Client: My target is an HTH gntR-type domain-containing protein from Rothia: MNPETTNLDVVPSLADIARTRPNHAQTTDWAADTLRTAMDAGALTPGSKLTEEHLAATLGVSRNTLRAAFTLLEAQNLVERIPNRGVFVANPGPEQVTDLFIERWAIQAAALDVAPAGPIPQAHRALTRAEEARERGSVTGMAGANQDFHRALVDHAGSARLTQAMSRILAEMRLLFFSQVTVPGFHAPYVERNAHLLDLVESGQREAARTYLRDYLGESRSYFTQGAGCGAERGGPQGPA

My starting design is a 76-residue minibinder: MKIEKLKELMQEIQFFAFDFYVKMQKKKEKYEKDGGDNPDDDPDIDLELDKFMEKFAKARKELEKKLKEEEKKEKE

Modelled complex:
Amino acid sequence: MNPETTNLDVVPSLADIARTRPNHAQTTDWAADTLRTAMDAGALTPGSKLTEEHLAATLGVSRNTLRAAFTLLEAQNLVERIPNRGVFVANPGPEQVTDLFIERWAIQAAALDVAPAGPIPQAHRALTRAEEARERGSVTGMAGANQDFHRALVDHAGSARLTQAMSRILAEMRLLFFSQVTVPGFHAPYVERNAHLLDLVESGQREAARTYLRDYLGESRSYFTQGAGCGAERGGPQGPA
Amino acid sequence: MKIEKLKELMQEIQFFAFDFYVKMQKKKEKYEKDGGDNPDDDPDIDLELDKFMEKFAKARKELEKKLKEEEKKEKE
């Protein structure tokens, strides 16, 4: 037994409990974050079954840790427990579109308002990745890069709470718009639009960035509410998502 | 039975995609922890992930199409 983790030979103290609880909570949060970003990246798709044995092994965590992570994700509407069938990635419907876009605007705009001006290297890497994916014609590459770009903008605000909120929003949006984000040409205009938004943010033009983002998200929402949603065939609008 | 096999295959490729995604994230985290001040290595990991995710998306889309076709036949 490793004495560094259990070097007390007496009844556990409050100090022992505190040391154990922070480590367990950090591992649980990490597992939930990894599952959430996997949904965001499209590596976990709507309605897939989440098998405890496999996921715990892959993540390198105990089943207890994984079950705690599932509870967090269920509270975020990213996971569903179905009696006698198991745990599944959520499959949200189109009725949630307007509310989700309102939430994304509120969170992302607040992050822009509090973030410092100056360079955001992760956002630049996401833009480079998007440009390369567009040259390859990779729809999934552009989709993933777009998500990474917006996550990087929120991360720059320096708040773990805002980062976690944005991560959930991005995962839920990926699940909701799963079929639409795989349409060829859907993401291509966003490379230039994201580059412009990034310039506004890095130069400290907060009001301009906030206005640009509002229009950006409003156009995306209009695209999905005008009949191009989860149940519709392609509605060929030429705008950004 | 054919529908069940397609569902099993979809689950299997989902596990494979998740395993690969986690592997790439651990590579990225390890590189940064080991004092990665070279951003060029991050683009290589991202590119490998993007290439894989494109193959996964194509395979899943084909299986979804076949599953929908088989479900339609069963309802007829």
């Amino acid at each position: 037994m490793n004495p560094e983790t259990t070097n007390l030979d007496v009844v556990p103290s409050l100090a022992d409990i505190a040391r154990t609880r922070p480590n367990h909570a950090q591992t649980t949060d990490w597992a939930a974050d990894t599952l959430r970003t996997a949904m965001d990246a499209g590596a976990l798709t709507p309605g897939s079954k989440l098998t405890e044995e496999h996921l715990a092994a892959t993540l390198g965590v105990s089943r207890n840790t994984l079950r705690a992570a599932f509870t967090l994700l269920e509270a975020q509407n990213l996971v569903e427990r179905i009696p006698n069938r198991g745990v599944f990635v959520a499959n949200p419907g189109p009725e949630q579109v307007t509310d989700l876009f309102i939430e994304r605007w509120a969170i992302q705009a607040a992050a822009l308002d509090v973030a410092p001006a100056g360079p955001i290297p992760q956002a630049h890497r996401a833009l480079t990745r998007a440009e390369e994916a567009r040259e390859r014609g990779s729809v999934t590459g552009m989709a993933g890069a777009n998500q990474d770009f917006h996550r990087a903008l929120v991360d720059h605000a320096g708040s773990a709470r805002l980062t976690q909120a944005m991560s959930r929003i991005l995962a839920e949006m990926r699940l909701l718009f799963f079929s639409q984000v795989t349409v060829p040409g859907f993401h291509a205009p966003y490379v230039e639009r994201n580059a412009h938004l990034l310039d506004l943010v890095e130069s400290g033009q907060r009001e301009a960035a906030r206005t640009y983002l509002r229009d950006y998200l409003g156009e995306s929402r209009s695209y999905f509410t005008q009949g191009a949603g989860c149940g519709a065939e392609r509605g060929g609008p030429q705008g950004p998502a | 039975m054919k529908i069940e096999k397609l569902k099993e295959l979809m689950q299997e490729i989902q596990f494979f995609a998740f395993d690969f995604y986690v592997k790439m994230q651990k590579k990225k985290e390890k590189y940064e922890k080991d004092g990665g001040d070279n951003p060029d290595d991050d683009p290589d990991i991202d590119l490998e992930l993007d290439k894989f995710m494109e193959k996964f998306a194509k395979a899943r889309k084909e299986l979804e199409k076949k599953l929908k076709e088989e479900e339609k036949k069963e309802k007829e």

How does it sit?

Consultant: Every structure and effect on binding here is computed, not measured. On binder helix 1, F18 nestles among target L35, A38, L44, L55, T58 and L59, with binder F15 and Y21 on either side. Binder Q11, Q14 and D19 add hydrogen bonds. Helix 2 lays M53 against target G42 and A43, and reaches target R129, S138 and F178.

Client: The first step is D50Q with R60G. Binder D50 forms a salt bridge with target R129, and R60 rests against target T45 and F178. Does the variant still hold on as well?

Consultant: No, it is predicted to hold far less well. No reliable placement emerges. Removing a charge pair and a long packing side chain together may leave helix 2 unanchored.

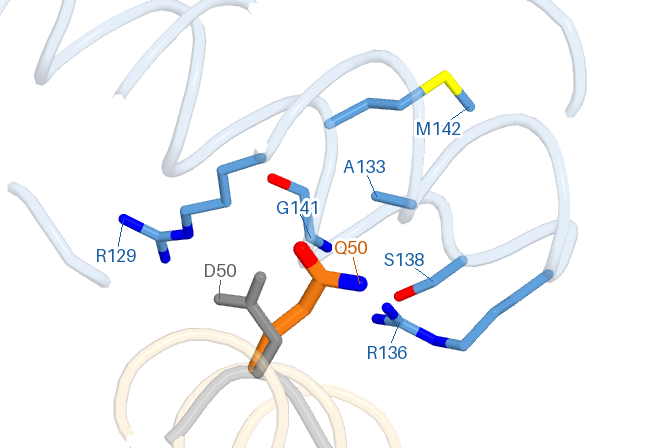
D50Q laid onto the earlier pose, with the old side chain gray, the new one orange, and target residues including R129 and R136 blue. Dashes in these pictures mark polar contacts in a single prediction; the text goes by what most predictions agree on, which may be fewer bonds.

Client: Binder Q14 hydrogen-bonds to target T45 and the backbone of A43 and T45, F15 touches target T51 and H54, and E64 has no lasting contact. Rate Q14R, F15L and E64V as positive, negative or null for affinity.

Consultant: Negative, the prediction says. R14 keeps a bond to target T45 but loses the backbone bonds, and L15 reaches only target H54. Either loss could matter.

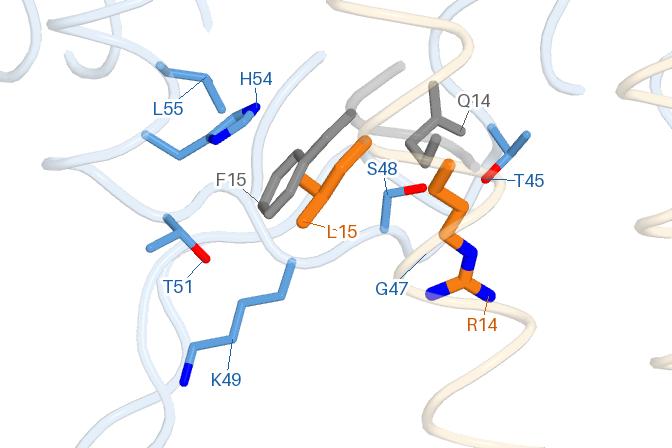
Q14R and F15L beside target T45, S48, T51 and H54.

Client: Is binding lost with Q14N, F15V and R60E, where the original residues meet target T45, H54 and F178, respectively?

Consultant: Yes, predicted binding declines. N14 misses the target backbone, V15 leaves target T51, and E60 only grazes its partners. Asparagine has glutamine's amide on a shorter arm, so reach may be part of the problem.

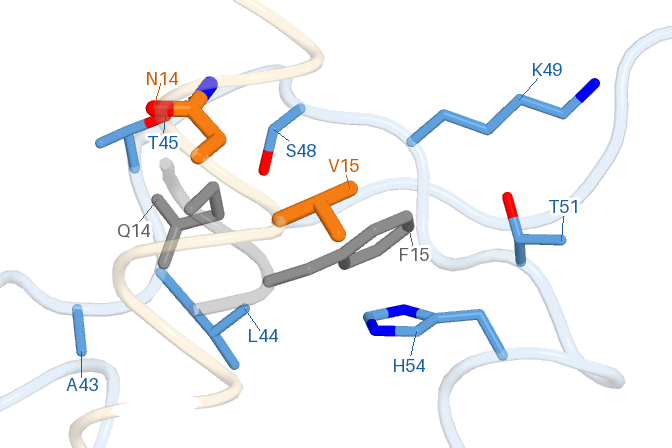
Q14N and F15V near target A43, T45, T51 and H54.

Client: Binder K33 and D42 have no stable partners on the target. How's binding affected by K33A with D42L?

Consultant: Positively, in the prediction, so this becomes the working design. Neither new residue makes a lasting contact. Binder D19 now leans on target H54 and R60 hydrogen-bonds to target T45, but the contacts offer no direct explanation.

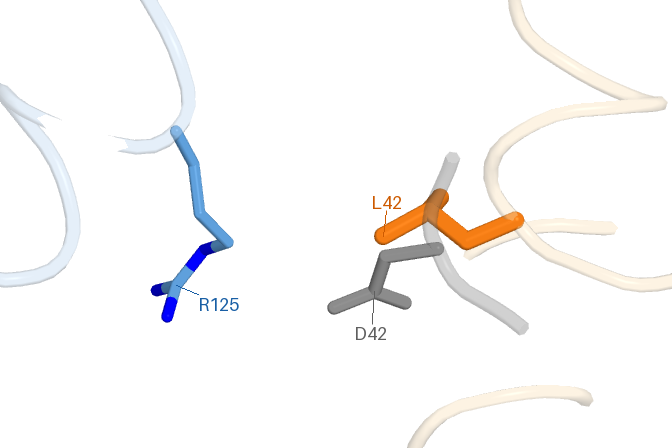
D42L with target R125.

Client: Binder A17 grazes target A43, E54 hydrogen-bonds to target S138 and T140, and E64 brushes target F178. Are A17V, E54Y and E64S expected to increase affinity?

Consultant: No; a decrease is expected. V17 presses on target A43, Y54 and S64 have no stable partners, and the binder shifts. Added bulk at position 17 or the lost hydrogen bonds could contribute.

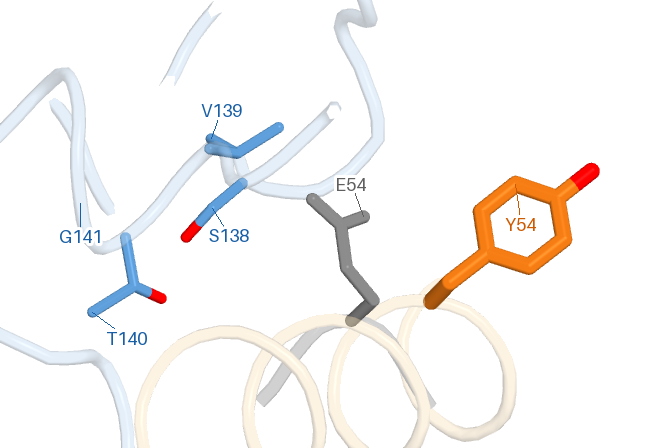
E54Y beside target S138, V139, T140 and G141.

Client: Binder Q11 bonds to the backbone of target K49, F15 lies against target T51 and H54, and E29 bonds to target W30. With Q11E, F15Y and E29G, does it hold as well as before?

Consultant: No, the modelled hold is weaker. Y15 adds a hydrogen bond to target T51, but E11 merely touches target K49 and G29 loses target W30. Those losses may outweigh the gain, and glycine can also loosen a helix.

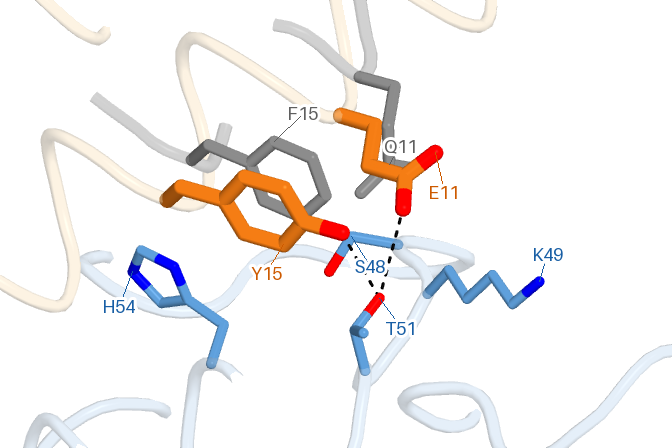
F15Y and Q11E near target K49, T51 and H54.

Client: Binder F18 fills the hydrophobic patch around target L44 and L55, and V22 touches target T58. How would you rate F18W with V22S?

Consultant: Strongly negative for predicted affinity. W18 meets the same residues and hydrogen-bonds to target T58, while S22 hardly reaches it, and the binder moves. The larger ring may fit poorly, though serine also removes nonpolar contact.

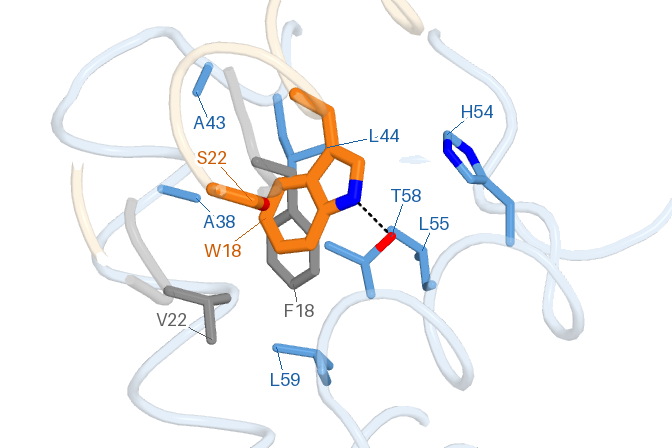
F18W and V22S among target A38, L44, L55, T58 and L59.

Client: Binder Q14 bonds to target A43 and T45, and D50 now pairs with target R129 and R136. Is binding lost with Q14I and D50H?

Consultant: Yes, computed binding declines sharply. I14 touches only target S48, and H50 has no lasting partner. Isoleucine's side chain cannot hydrogen-bond and histidine lacks the negative charge, so both probably cost something.

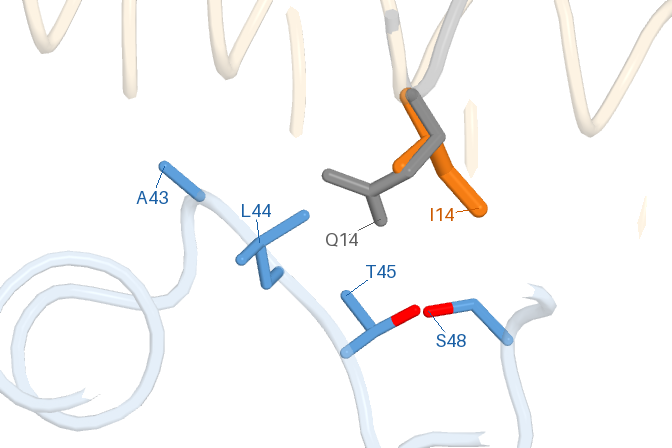
Q14I near target A43, L44, T45 and S48, with the old binder laid onto the new pose.

Client: Binder A17 sits lightly by target A43, while Y21 hydrogen-bonds to target T37 and covers A38, A41 and A43. How's binding affected by A17R with Y21F?

Consultant: Very negatively, as modelled. F21 keeps the packing without the hydroxyl's bonds, R17 presses on target A43, and the binder shifts. Crowding by arginine is plausible, but this step cannot separate it from the missing hydroxyl.

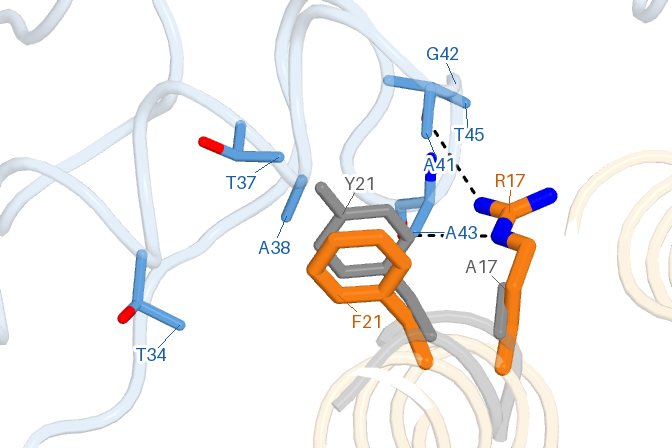
Y21F and A17R beside target T37, A38, A41 and A43.

Client: Are Q14I and Y21W expected to increase affinity, replacing the residues that bond to target T45 and T37?

Consultant: No; a decrease is expected. I14 again touches only target S48. W21 extends to target T34 but makes no bond to T37. Broader packing apparently cannot replace the polar contacts lost across the pair.

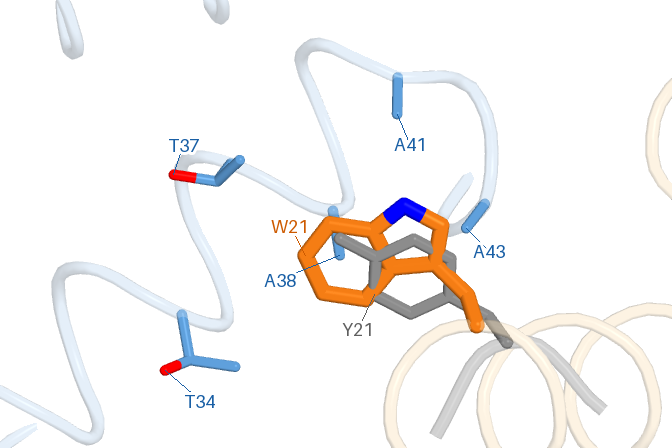
Y21W against target T34, T37, A38, A41 and A43.

Client: Binder D46 touches target R129, and K61 just reaches target T182. Does the variant with D46A and K61I still hold as well?

Consultant: Yes, about as well in the prediction, so the working design stays. I61 settles against target F178, S179 and T182, while A46 loses contact and binder Y21 drops a bond to target T37. Gains and losses may cancel.

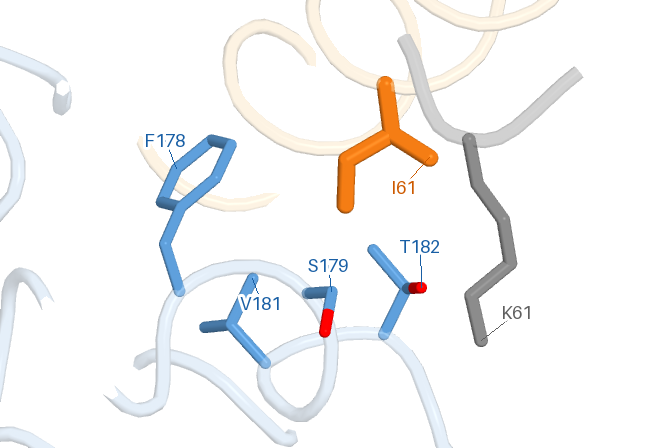
K61I near target F178, S179 and T182.

Client: Binder D19 hydrogen-bonds to target H54 and T58, and E29 to target W30. Rate D19E with E29I for affinity.

Consultant: Null, most likely, by the prediction; neither is kept. E19 still bonds to target H54 and touches T58, while I29 meets target R19. The longer acid seems to cover much of aspartate's role.

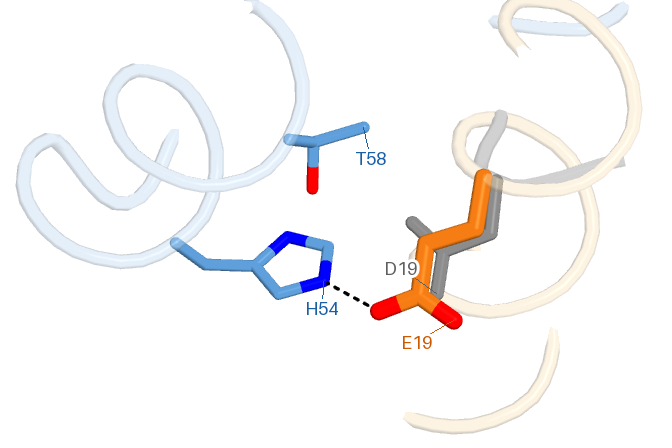
D19E with target H54 and T58.

Client: Is binding lost with D19L and E54T? The old acids bond to target H54 and T58, and to target S138 and T140, respectively.

Consultant: Yes, predicted binding falls steeply, and the binder has no dependable placement. Leucine cannot bond to target H54 as both aspartate and glutamate do, which makes it a suspect, though E54T may contribute.

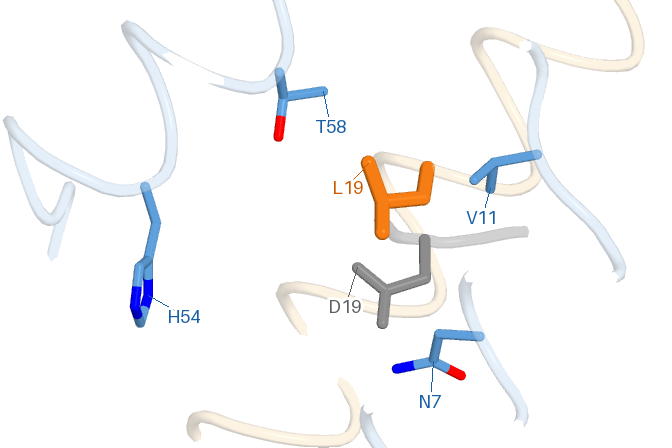
D19L near target H54 and T58.

Client: Binder Q25 has no regular partner, and K26 skims target T58. How's binding affected by Q25K with K26R?

Consultant: Positively, as computed, and both join the working design. K25 forms a salt bridge with target D33 and a hydrogen bond with T34. R26 bonds to the backbone of target T58 and L59. These long, basic side chains probably help by extending the interface along helix 1.

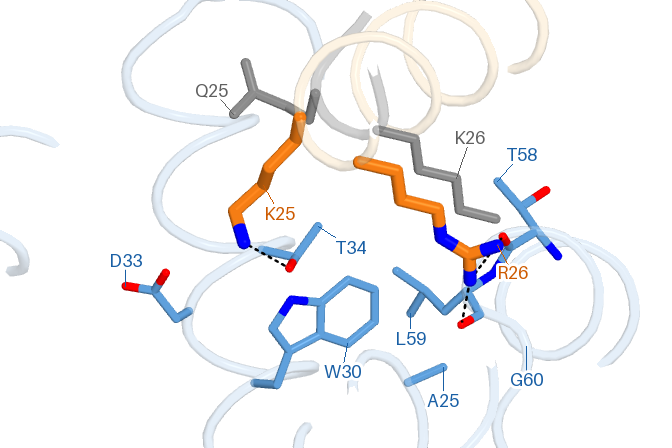
K26R and Q25K beside target D33, T34, T58 and L59.

Client: Binder Q14 bonds to target A43 and T45, and F56 rests on that same T45. Should we expect higher affinity from Q14Y with F56H?

Consultant: No; a large decrease is expected. Y14 touches target T45 without hydrogen bonds, H56 disengages, and binder K25 loses its salt bridge. This target loop seems to suit glutamine's length and amide better than a bulky ring.

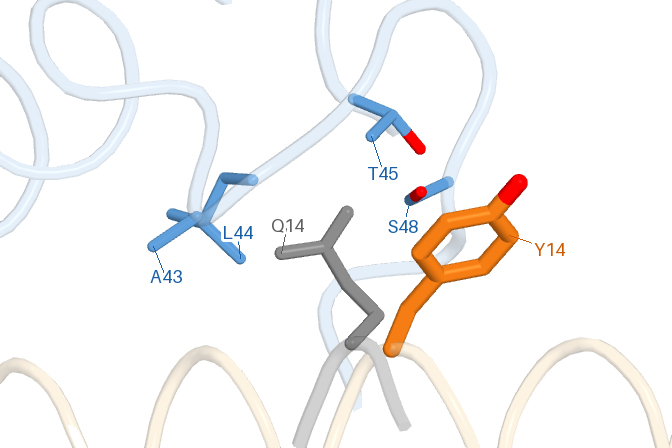
Q14Y near target A43, L44, T45 and S48.

Client: In the working design, L47 only brushes target R136, and E54 now scarcely meets target S138. With L47K and E54K, does it hold as before?

Consultant: Yes, the predicted hold is about the same, and neither is adopted. Neither lysine finds a stable partner, and there was probably little contact left to lose.

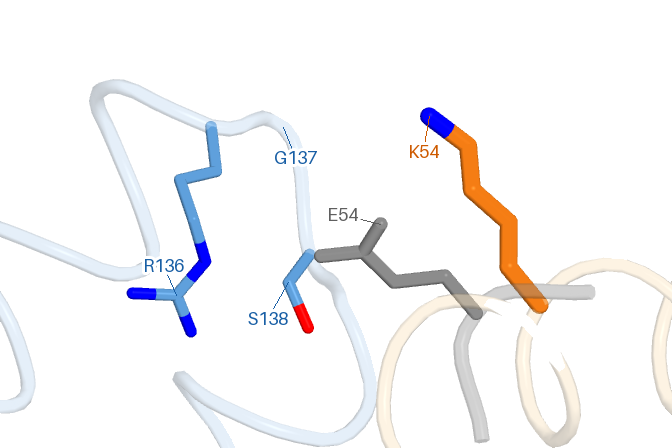
E54K beside target R136, G137 and S138.

Client: Binder D34 and P43 lack lasting contacts, while F56 lies on target T45. Is binding lost with D34E, P43D and F56Y?

Consultant: No, a gain is predicted, and all three carry forward. D43 forms a salt bridge with target R125, E34 stays free, and Y56 lightly touches target G42, A43 and T45. The new charge pair is a plausible reason, though no substitution is tested alone.

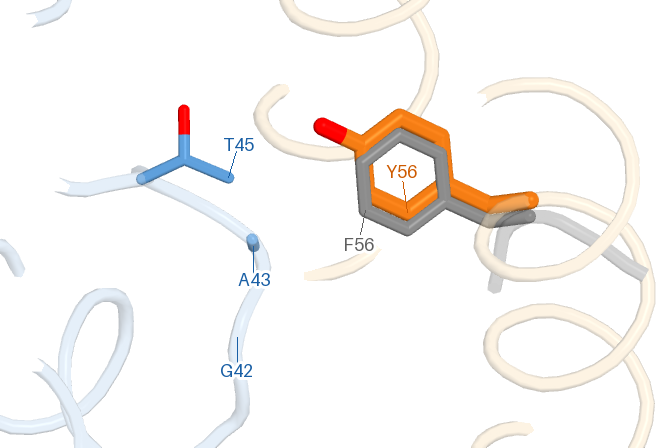
F56Y near target G42, A43 and T45.

Client: Binder Y21 bonds to target T37 and covers the nearby alanines, while Y56 skims the loop around target A43. How's binding affected by Y21R with Y56D?

Consultant: Very negatively, in the prediction. R21 retains only target A38 and A41, D56 loses contact, and the binder shifts, breaking the bridge from its D50 to target R129. Charged groups probably suit this alanine-rich surface less than aromatic rings do.

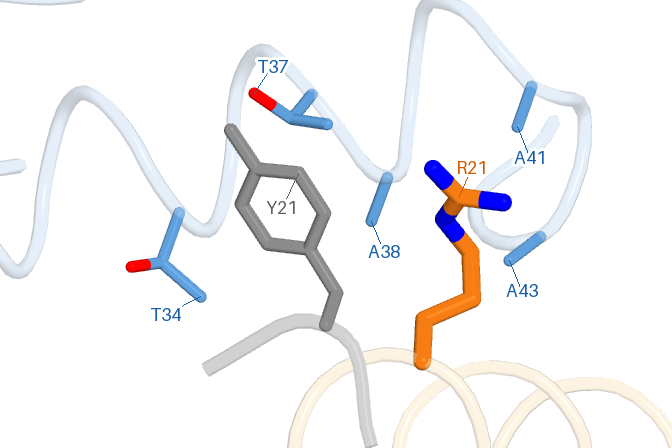
Y21R beside target T37, A38, A41 and A43.

Client: Which design comes out best overall?

Consultant: The one carrying Q25K, K26R, K33A, D34E, D42L, P43D and F56Y, predicted to bind far better than the start: MKIEKLKELMQEIQFFAFDFYVKMKRKKEKYEAEGGDNPDDLDDIDLELDKFMEKYAKARKELEKKLKEEEKKEKE

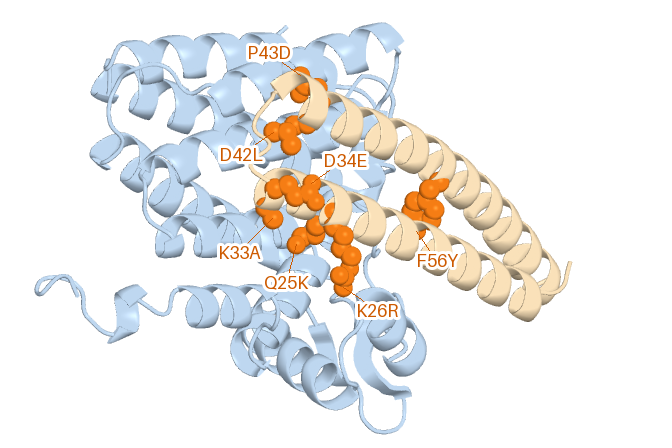
The final complex, with the target pale blue, the binder pale orange, and side chains that differ from the start as orange spheres.

Client: What does this target want from a binder?

Consultant: The predictions favor an aromatic core on helix 1: F18 in the hydrophobic patch, F15 against target T51 and H54, and Y21 over target T37 and the alanines. Around it they favor glutamine at 14 for the target's T45 loop, an acid at 19 for target H54, and long basic residues at 25 and 26. On helix 2, they favor acids at 43 and 50 facing target R125 and R129, with R60 across target T45 and F178.

They disfavor replacing Q14, shrinking F15, enlarging A17 or F18, putting a charge at 21, and removing the acids at 19 or 50. Binder positions 46, 47 and 61 look more forgiving. Since the substitutions come in groups, each single-position preference remains an inference.